Replacing residues in a nanobody against UPF0235 protein ED208_08340

The starting design is a nanobody that sits against the strands and neighbouring loops of UPF0235 protein ED208_08340, from Gammaproteobacteria. All structures and binding outcomes here are computed predictions, not measurements.

Target: MSAPLRLPLKVAPKASRNAVTGWMGETLKLSVTVAPEKGKANQAVVDLLCEVLHLPKSAVRIVRGETSTSKLAEIDGLDAQELHRRLSR

Starting design: QVQLQESGGGLVQAGGSLRLSCAVSGSGIAIESADWYRQAPGKQRELVASLSGSGRTNYADSVKGRFTITRDNAKNTVYLQMNSLKPEDTAVYYCHAVLVDYSRGGFFNAYWGQGTQVTVSS

The predicted pose of the binder on its target:
Amino acid sequence: MSAPLRLPLKVAPKASRNAVTGWMGETLKLSVTVAPEKGKANQAVVDLLCEVLHLPKSAVRIVRGETSTSKLAEIDGLDAQELHRRLSR
Amino acid sequence: QVQLQESGGGLVQAGGSLRLSCAVSGSGIAIESADWYRQAPGKQRELVASLSGSGRTNYADSVKGRFTITRDNAKNTVYLQMNSLKPEDTAVYYCHAVLVDYSRGGFFNAYWGQGTQVTVSS
């Protein structure tokens, strides 16, 4: 089965660093340094997720909440168990 | 409090059909996307069917052509229609859904249901 993993996100823009900052239920909290302007925050979120999960950029996209701090990402090539394992390093 | 509740499981003879339901409770809560998983005794939980927010469906090869995932937004419910059931489909079936809470500005989170047993006798 090749269905993408769907990951709810809560994103804090204009933070001091790009980082995964924790979980809120099944929602992953992130901070990004860029301003909350459209496109910049989304690209920073994709870049951060690809970096921490060791995935190519083509594997991660924002599919909902493009203009909101509450976003939904789709991720190819990982299941939830592997996601949690990679984030706990 | 947000809850997902599966129903519709039971005992059925091989070749039979069941329809599972996953109902979402909560005012201002909507289903964004939903998945059905199953877990047989001694096996890992596996993804069976997936329905994206855009309506794209995906199925495990073992159930393609036999199972169909659908949704009814008016009832805030996702369904799994299971036809041509086989003994190897015996498992506890779980709903896992991404929900959006419009009363909280469109906040996304994900939840599991409690599971419903499906038993297919030969």

Numbering runs sequentially along each chain, not by an antibody scheme. In the binder's CDR1, E32 and D35 form salt bridges with target R64 and R6. CDR2 reaches target R6 and A3. In CDR3, F107 rests on target M24 and T27, F108 lies across target P8, R64, S70 and K71, and N109 hydrogen-bonds to the target's M24–T27 stretch. Binder H96 and framework W112 hydrogen-bond to target E26.

Each mutant is compared with the parent sequence, the best design so far. Replacements always refer to the binder.

Following N58Y in CDR2, how does predicted binding compare with the starting design's?

Result: The mutant is predicted to bind better. Asparagine touches only target A3, whereas tyrosine covers M1, S2 and A3. The broad ring probably gives the target's N-terminus more surface to rest on. N58Y enters the parent sequence.

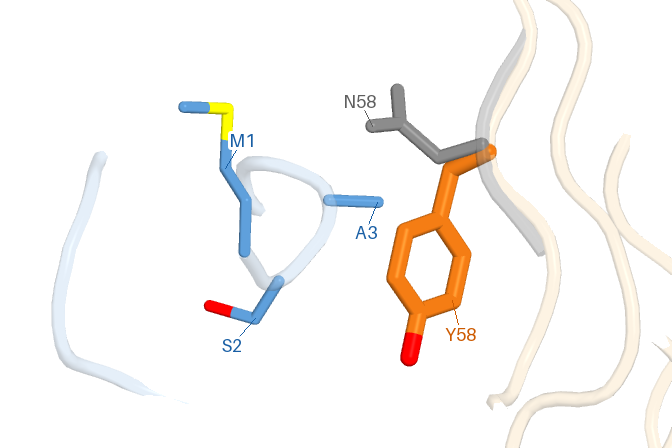
N58Y beside target M1, S2 and A3, with the old side chain gray, the new one orange and target residues blue. These views use one predicted model apiece and draw its polar contacts as dashes; the discussion ignores those that don't recur across predictions.

Do E32D in CDR1 and F108I in CDR3 favour binding or disfavour it?

Result: The prediction is that they favour it. The shorter aspartate keeps the salt bridge to target R64 but leaves L72. Isoleucine covers the same patch as the ring, and binder V100 now meets R64. Smaller side chains may let the loops settle closer, though neither replacement can be credited alone. Both are carried forward.

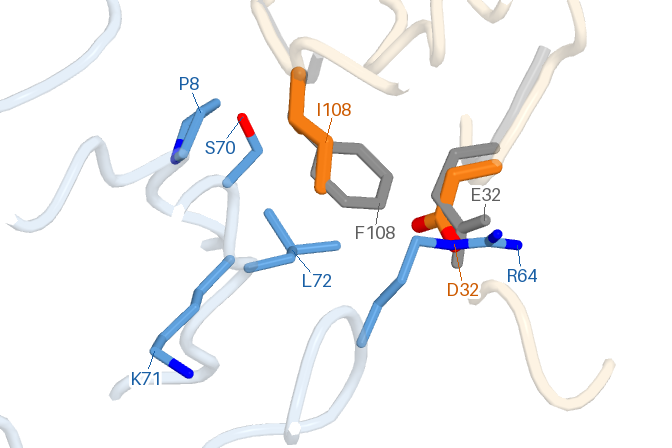
E32D and F108I with target P8, R64, S70, K71 and L72.

Is binding preserved, improved or reduced following L51F and R56H in CDR2?

Result: Greatly reduced, in the prediction. Either residue at 51 only grazes target R6, and neither at 56 holds a lasting contact, so the contacts do not explain the loss. The parent stays.

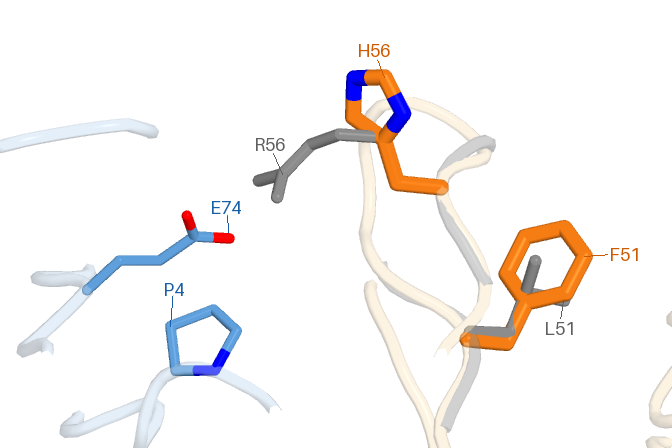
L51F and R56H near target P4 and E74.

If we make the reversions Y58N and I108F, do we lose affinity?

Result: Yes, predicted affinity falls sharply. Asparagine gives up target M1 and S2. Phenylalanine adds a backbone hydrogen bond to target S70 but misses P8 and L72, and binder V100 leaves R64. Lost packing plausibly outweighs the new bonding, so Y58 and I108 remain.

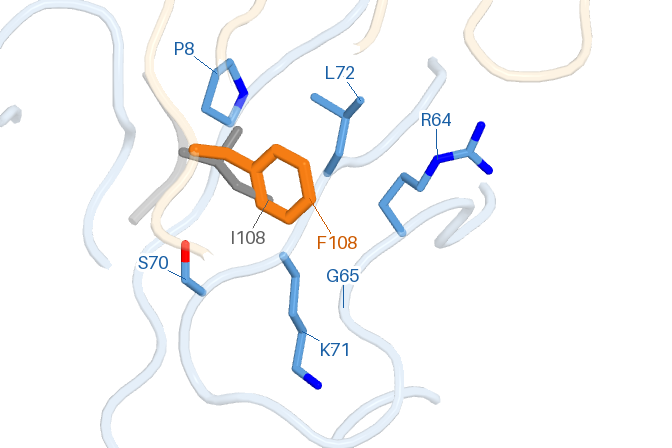
I108F among target P8, R64, S70, K71 and L72.

Following R56G in CDR2 and I108L in CDR3, how does the mutant compare with its parent?

Result: It is predicted to bind far worse. The model cannot place it reliably on the target, so there are no new contacts to interpret. Glycine may loosen CDR2, or leucine may fit isoleucine's patch differently. Neither is kept.

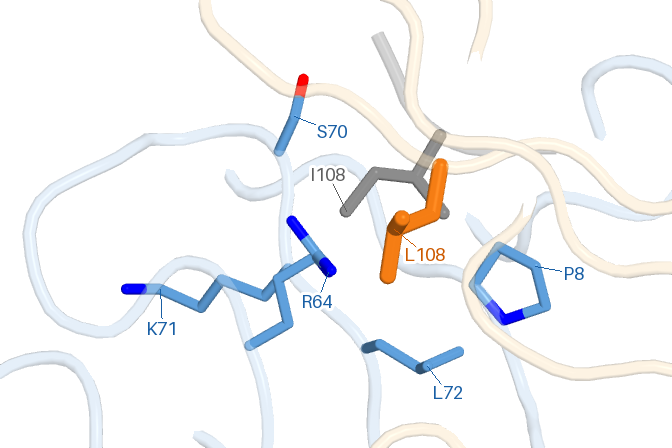
I108L laid onto the parent's pose, with target P8, R64, S70, K71 and L72.

Does H96R, at the base of CDR3, favour binding or disfavour it?

Result: It disfavours modelled binding. Arginine trades histidine's hydrogen bond to target E26 for a salt bridge and also bonds to the backbone of R6. However, binder F107 loses target T27, and binder N109 loses M24. The longer side chain seems to disturb the loop more than its charge helps. H96 stays.

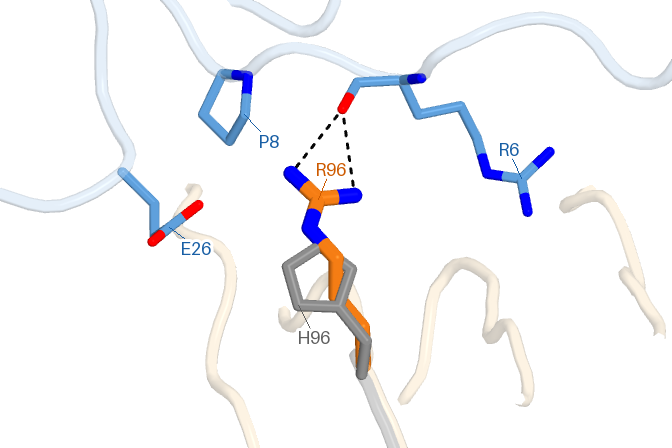
H96R with target R6, P8 and E26.

Is binding preserved, improved or reduced following L99V and G105D in CDR3?

Result: Improved, according to the model. Neither position steadily touches the target before or after, so any effect is probably indirect, perhaps through loop shape. Both join the parent sequence.

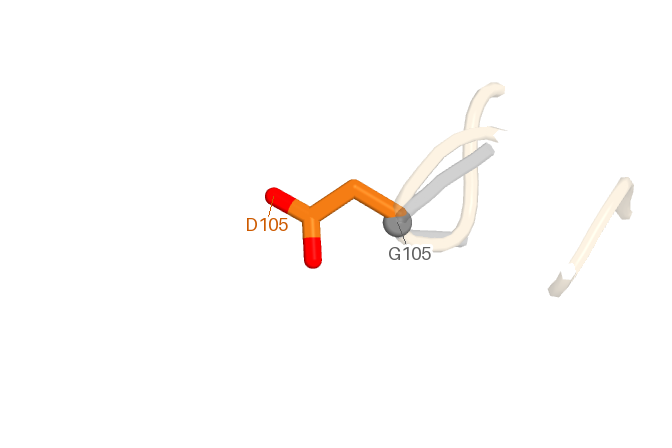
G105D, with no target residue close enough to draw.

If we make D32T in CDR1 and F107Q in CDR3, do we lose affinity?

Result: Yes, the predicted loss is large. Threonine touches target R64 but has no charge to pair with it. Polar glutamine abandons the ring's place on target M24 and T27, and neighbouring N109 loses its bonds to the backbone of M24 and E26. Either replacement could be costly, and both are dropped.

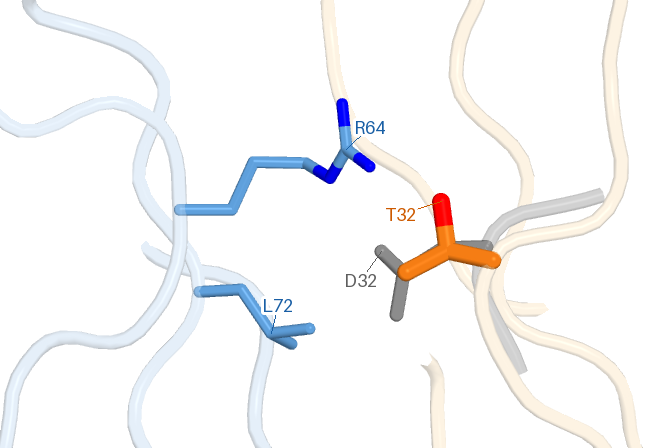
D32T beside target R64 and L72.

Following Y58I in CDR2 and A110L in CDR3, how does the mutant compare with its parent?

Result: Its predicted binding is much weaker. Isoleucine still covers target M1 to A3. Leucine keeps alanine's contact with target E26 and adds P8, but binder H96 and W112 both lose their hydrogen bonds to E26. Crowding there is plausible, although the pair leaves the cause open. The parent stands.

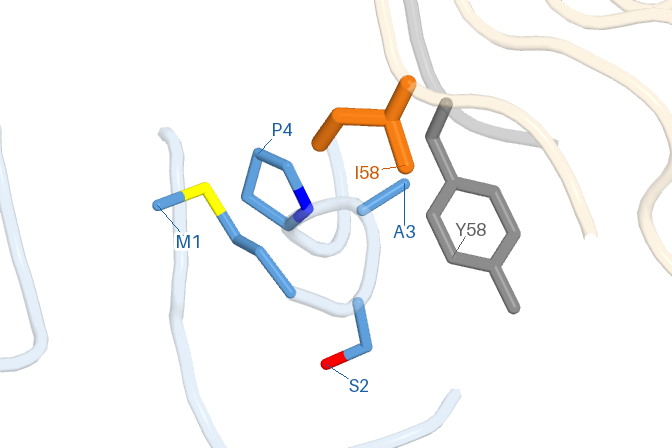
Y58I against target M1, S2, A3 and P4.

Do I108L and N109H in CDR3 favour binding or disfavour it?

Result: They strongly disfavour it in the model. Histidine merely brushes target P8, forfeiting asparagine's hydrogen bonds along M24, E26 and T27. Leucine retains packing only on target K71 and L72, and its backbone bond moves from T27 to S70. The loop appears to slip, and neither replacement is kept.

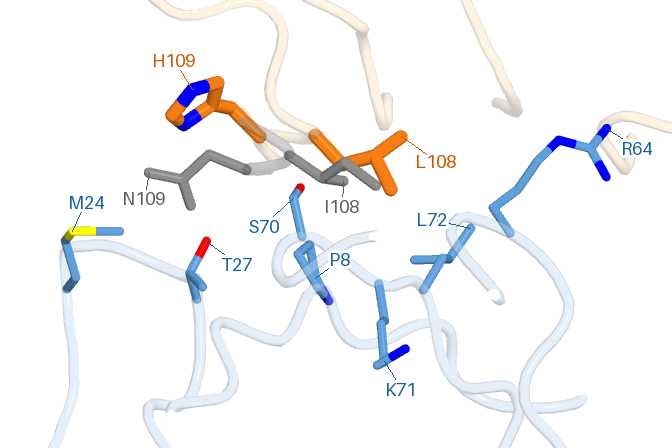
I108L and N109H with target P8, M24, T27, R64, S70, K71 and L72.

Is binding preserved, improved or reduced following D32Q in CDR1 and N109Y in CDR3?

Result: Predicted binding is heavily reduced. Glutamine offers target R64 a hydrogen bond in place of the salt bridge. Tyrosine, like histidine, loses asparagine's whole network. A small amide, able to donate and accept hydrogen bonds, probably suits that stretch of backbone better than a ring does. The parent is unchanged.

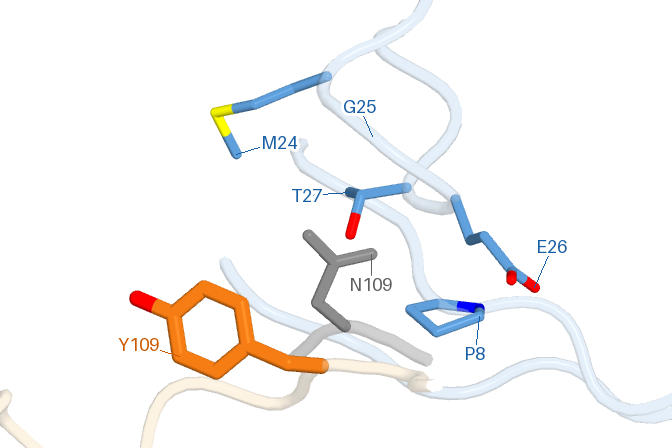
N109Y beside target P8, M24, G25, E26 and T27.

If we make D32E in CDR1 and I108L in CDR3, do we lose affinity?

Result: No, predicted affinity is about the same. Glutamate keeps the salt bridge to target R64 and regains L72. Leucine loses target P8 and S70 but holds R64, K71, L72 and the backbone bond to T27. Leucine can thus be tolerated, casting suspicion on its earlier partners, R56G and N109H. With no gain, the parent stays.

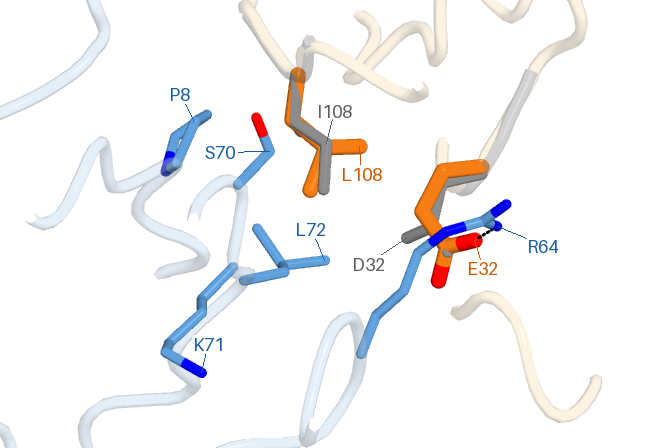
D32E and I108L with target P8, R64, S70, K71 and L72.

Following D32T alone in CDR1, how does the mutant compare with its parent?

Result: It is predicted to bind worse. The salt bridge to target R64 becomes simple packing, suggesting that the charge matters. The drop is smaller than when F107Q accompanies it, so losing that ring probably adds its own cost. D32 is retained.

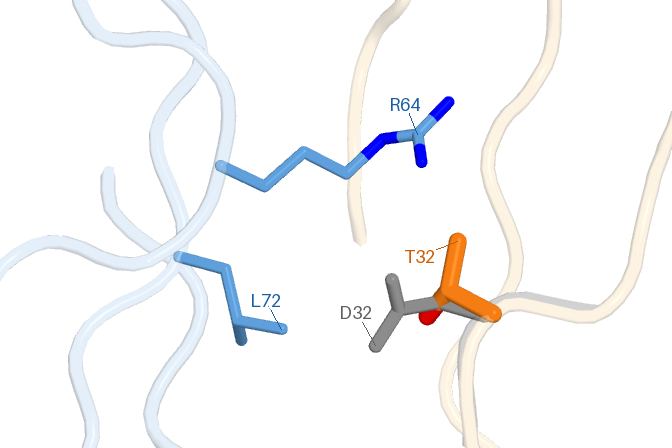
D32T with target R64 and L72.

Does D105G in CDR3 favour binding or disfavour it?

Result: Neither, the prediction suggests. Neither aspartate nor glycine here keeps in contact with the target. Since this reversion leaves V99 in place, L99V is the likelier source of that pair's gain. The parent keeps D105.

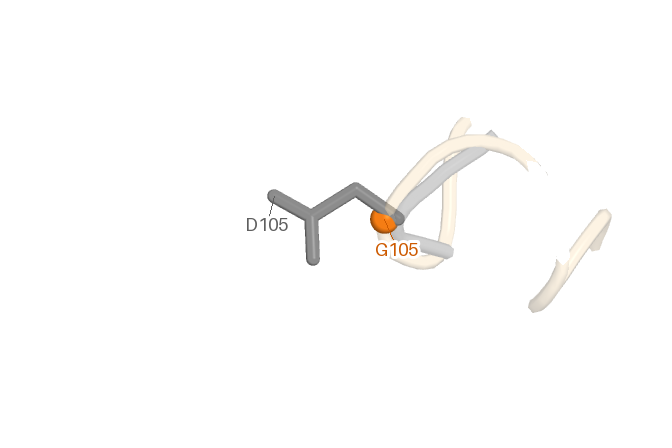
D105G, with no target residue near enough to show.

Is binding preserved, improved or reduced following H96Y and F107V in CDR3?

Result: Reduced, as modelled. Tyrosine bonds to the backbone of target R6 instead of to E26. Valine, though hydrophobic, loses target M24 and T27, perhaps for lack of reach. Their separate costs are unknown, and neither is carried forward.

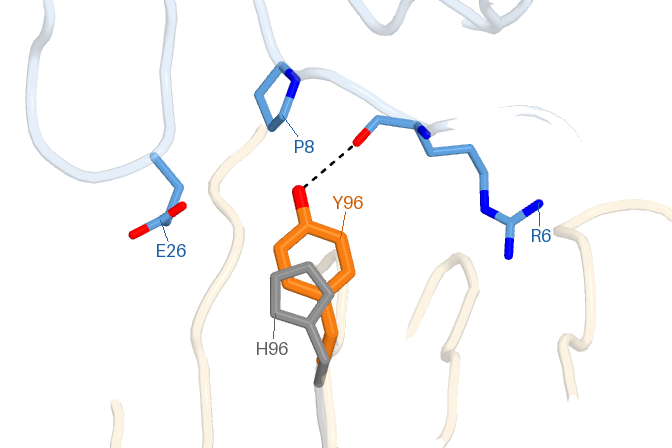
H96Y with target R6, P8 and E26.

If we make A110V in CDR3, do we lose affinity?

Result: Yes, predicted affinity drops steeply. Valine keeps target E26 and adds P8, yet binder F107 and I108 both lose their hold on target T27. As with leucine, extra bulk here seems to push nearby contacts out of place. A110 stays.

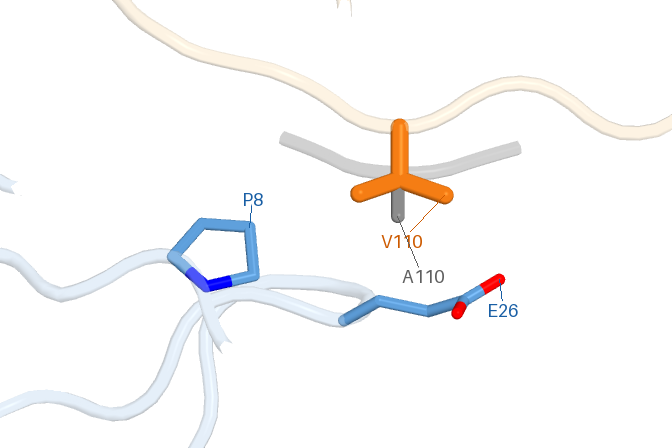
A110V beside target P8 and E26.

Following I29L in CDR1 and S103G in CDR3, how does the mutant compare with its parent?

Result: It is predicted to bind comparably. Neither position engages the target steadily in either design, and binder H96 merely adds packing on target E26. The parent is retained.

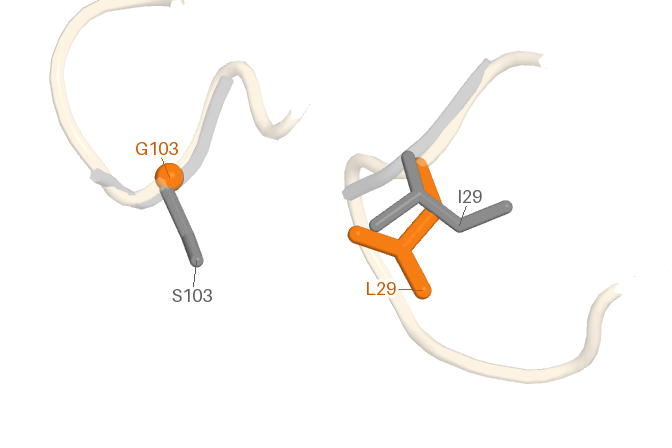
I29L and S103G, with no target residue close enough to draw.

The best design overall carries E32D, N58Y, L99V, G105D and F108I. It is predicted to bind far better than the starting design, with a confidently modelled interface.

Final design: QVQLQESGGGLVQAGGSLRLSCAVSGSGIAIDSADWYRQAPGKQRELVASLSGSGRTYYADSVKGRFTITRDNAKNTVYLQMNSLKPEDTAVYYCHAVVVDYSRDGFINAYWGQGTQVTVSS

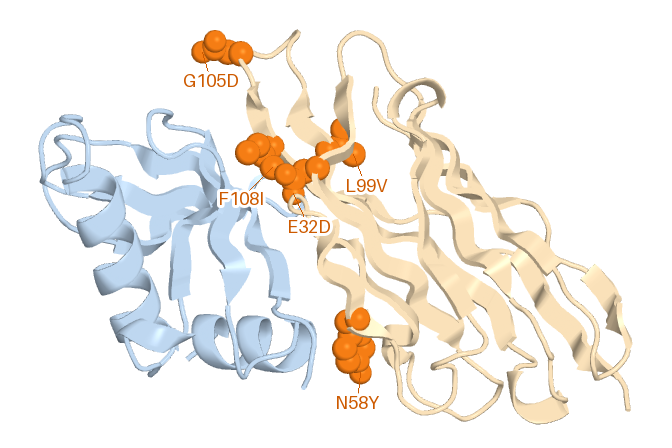
The final complex, with the target pale blue, the binder pale orange and side chains that differ from the start as orange spheres.

The predictions favour a binder whose CDR3 fits closely along the target's M24–T27 stretch, with an aromatic ring at 107, asparagine at 109 and a small alanine at 110. Histidine at 96 and W112 hydrogen-bond to target E26. Position 108 suits an aliphatic side chain against target R64, K71 and L72, preferably isoleucine, although leucine is tolerated alongside E32.

Elsewhere, they favour an acid at 32 for target R64, tyrosine at 58 over the target's N-terminus, and probably valine at 99. Binder S33, D35 and S50 hold target R6 in the final design but go untested. The predictions argue against bulk at 96 or 110, rings at 109 and loss of the charge at 32, and they suggest caution at 51 and 56. A new contact seems worth little if it displaces those already holding the loop.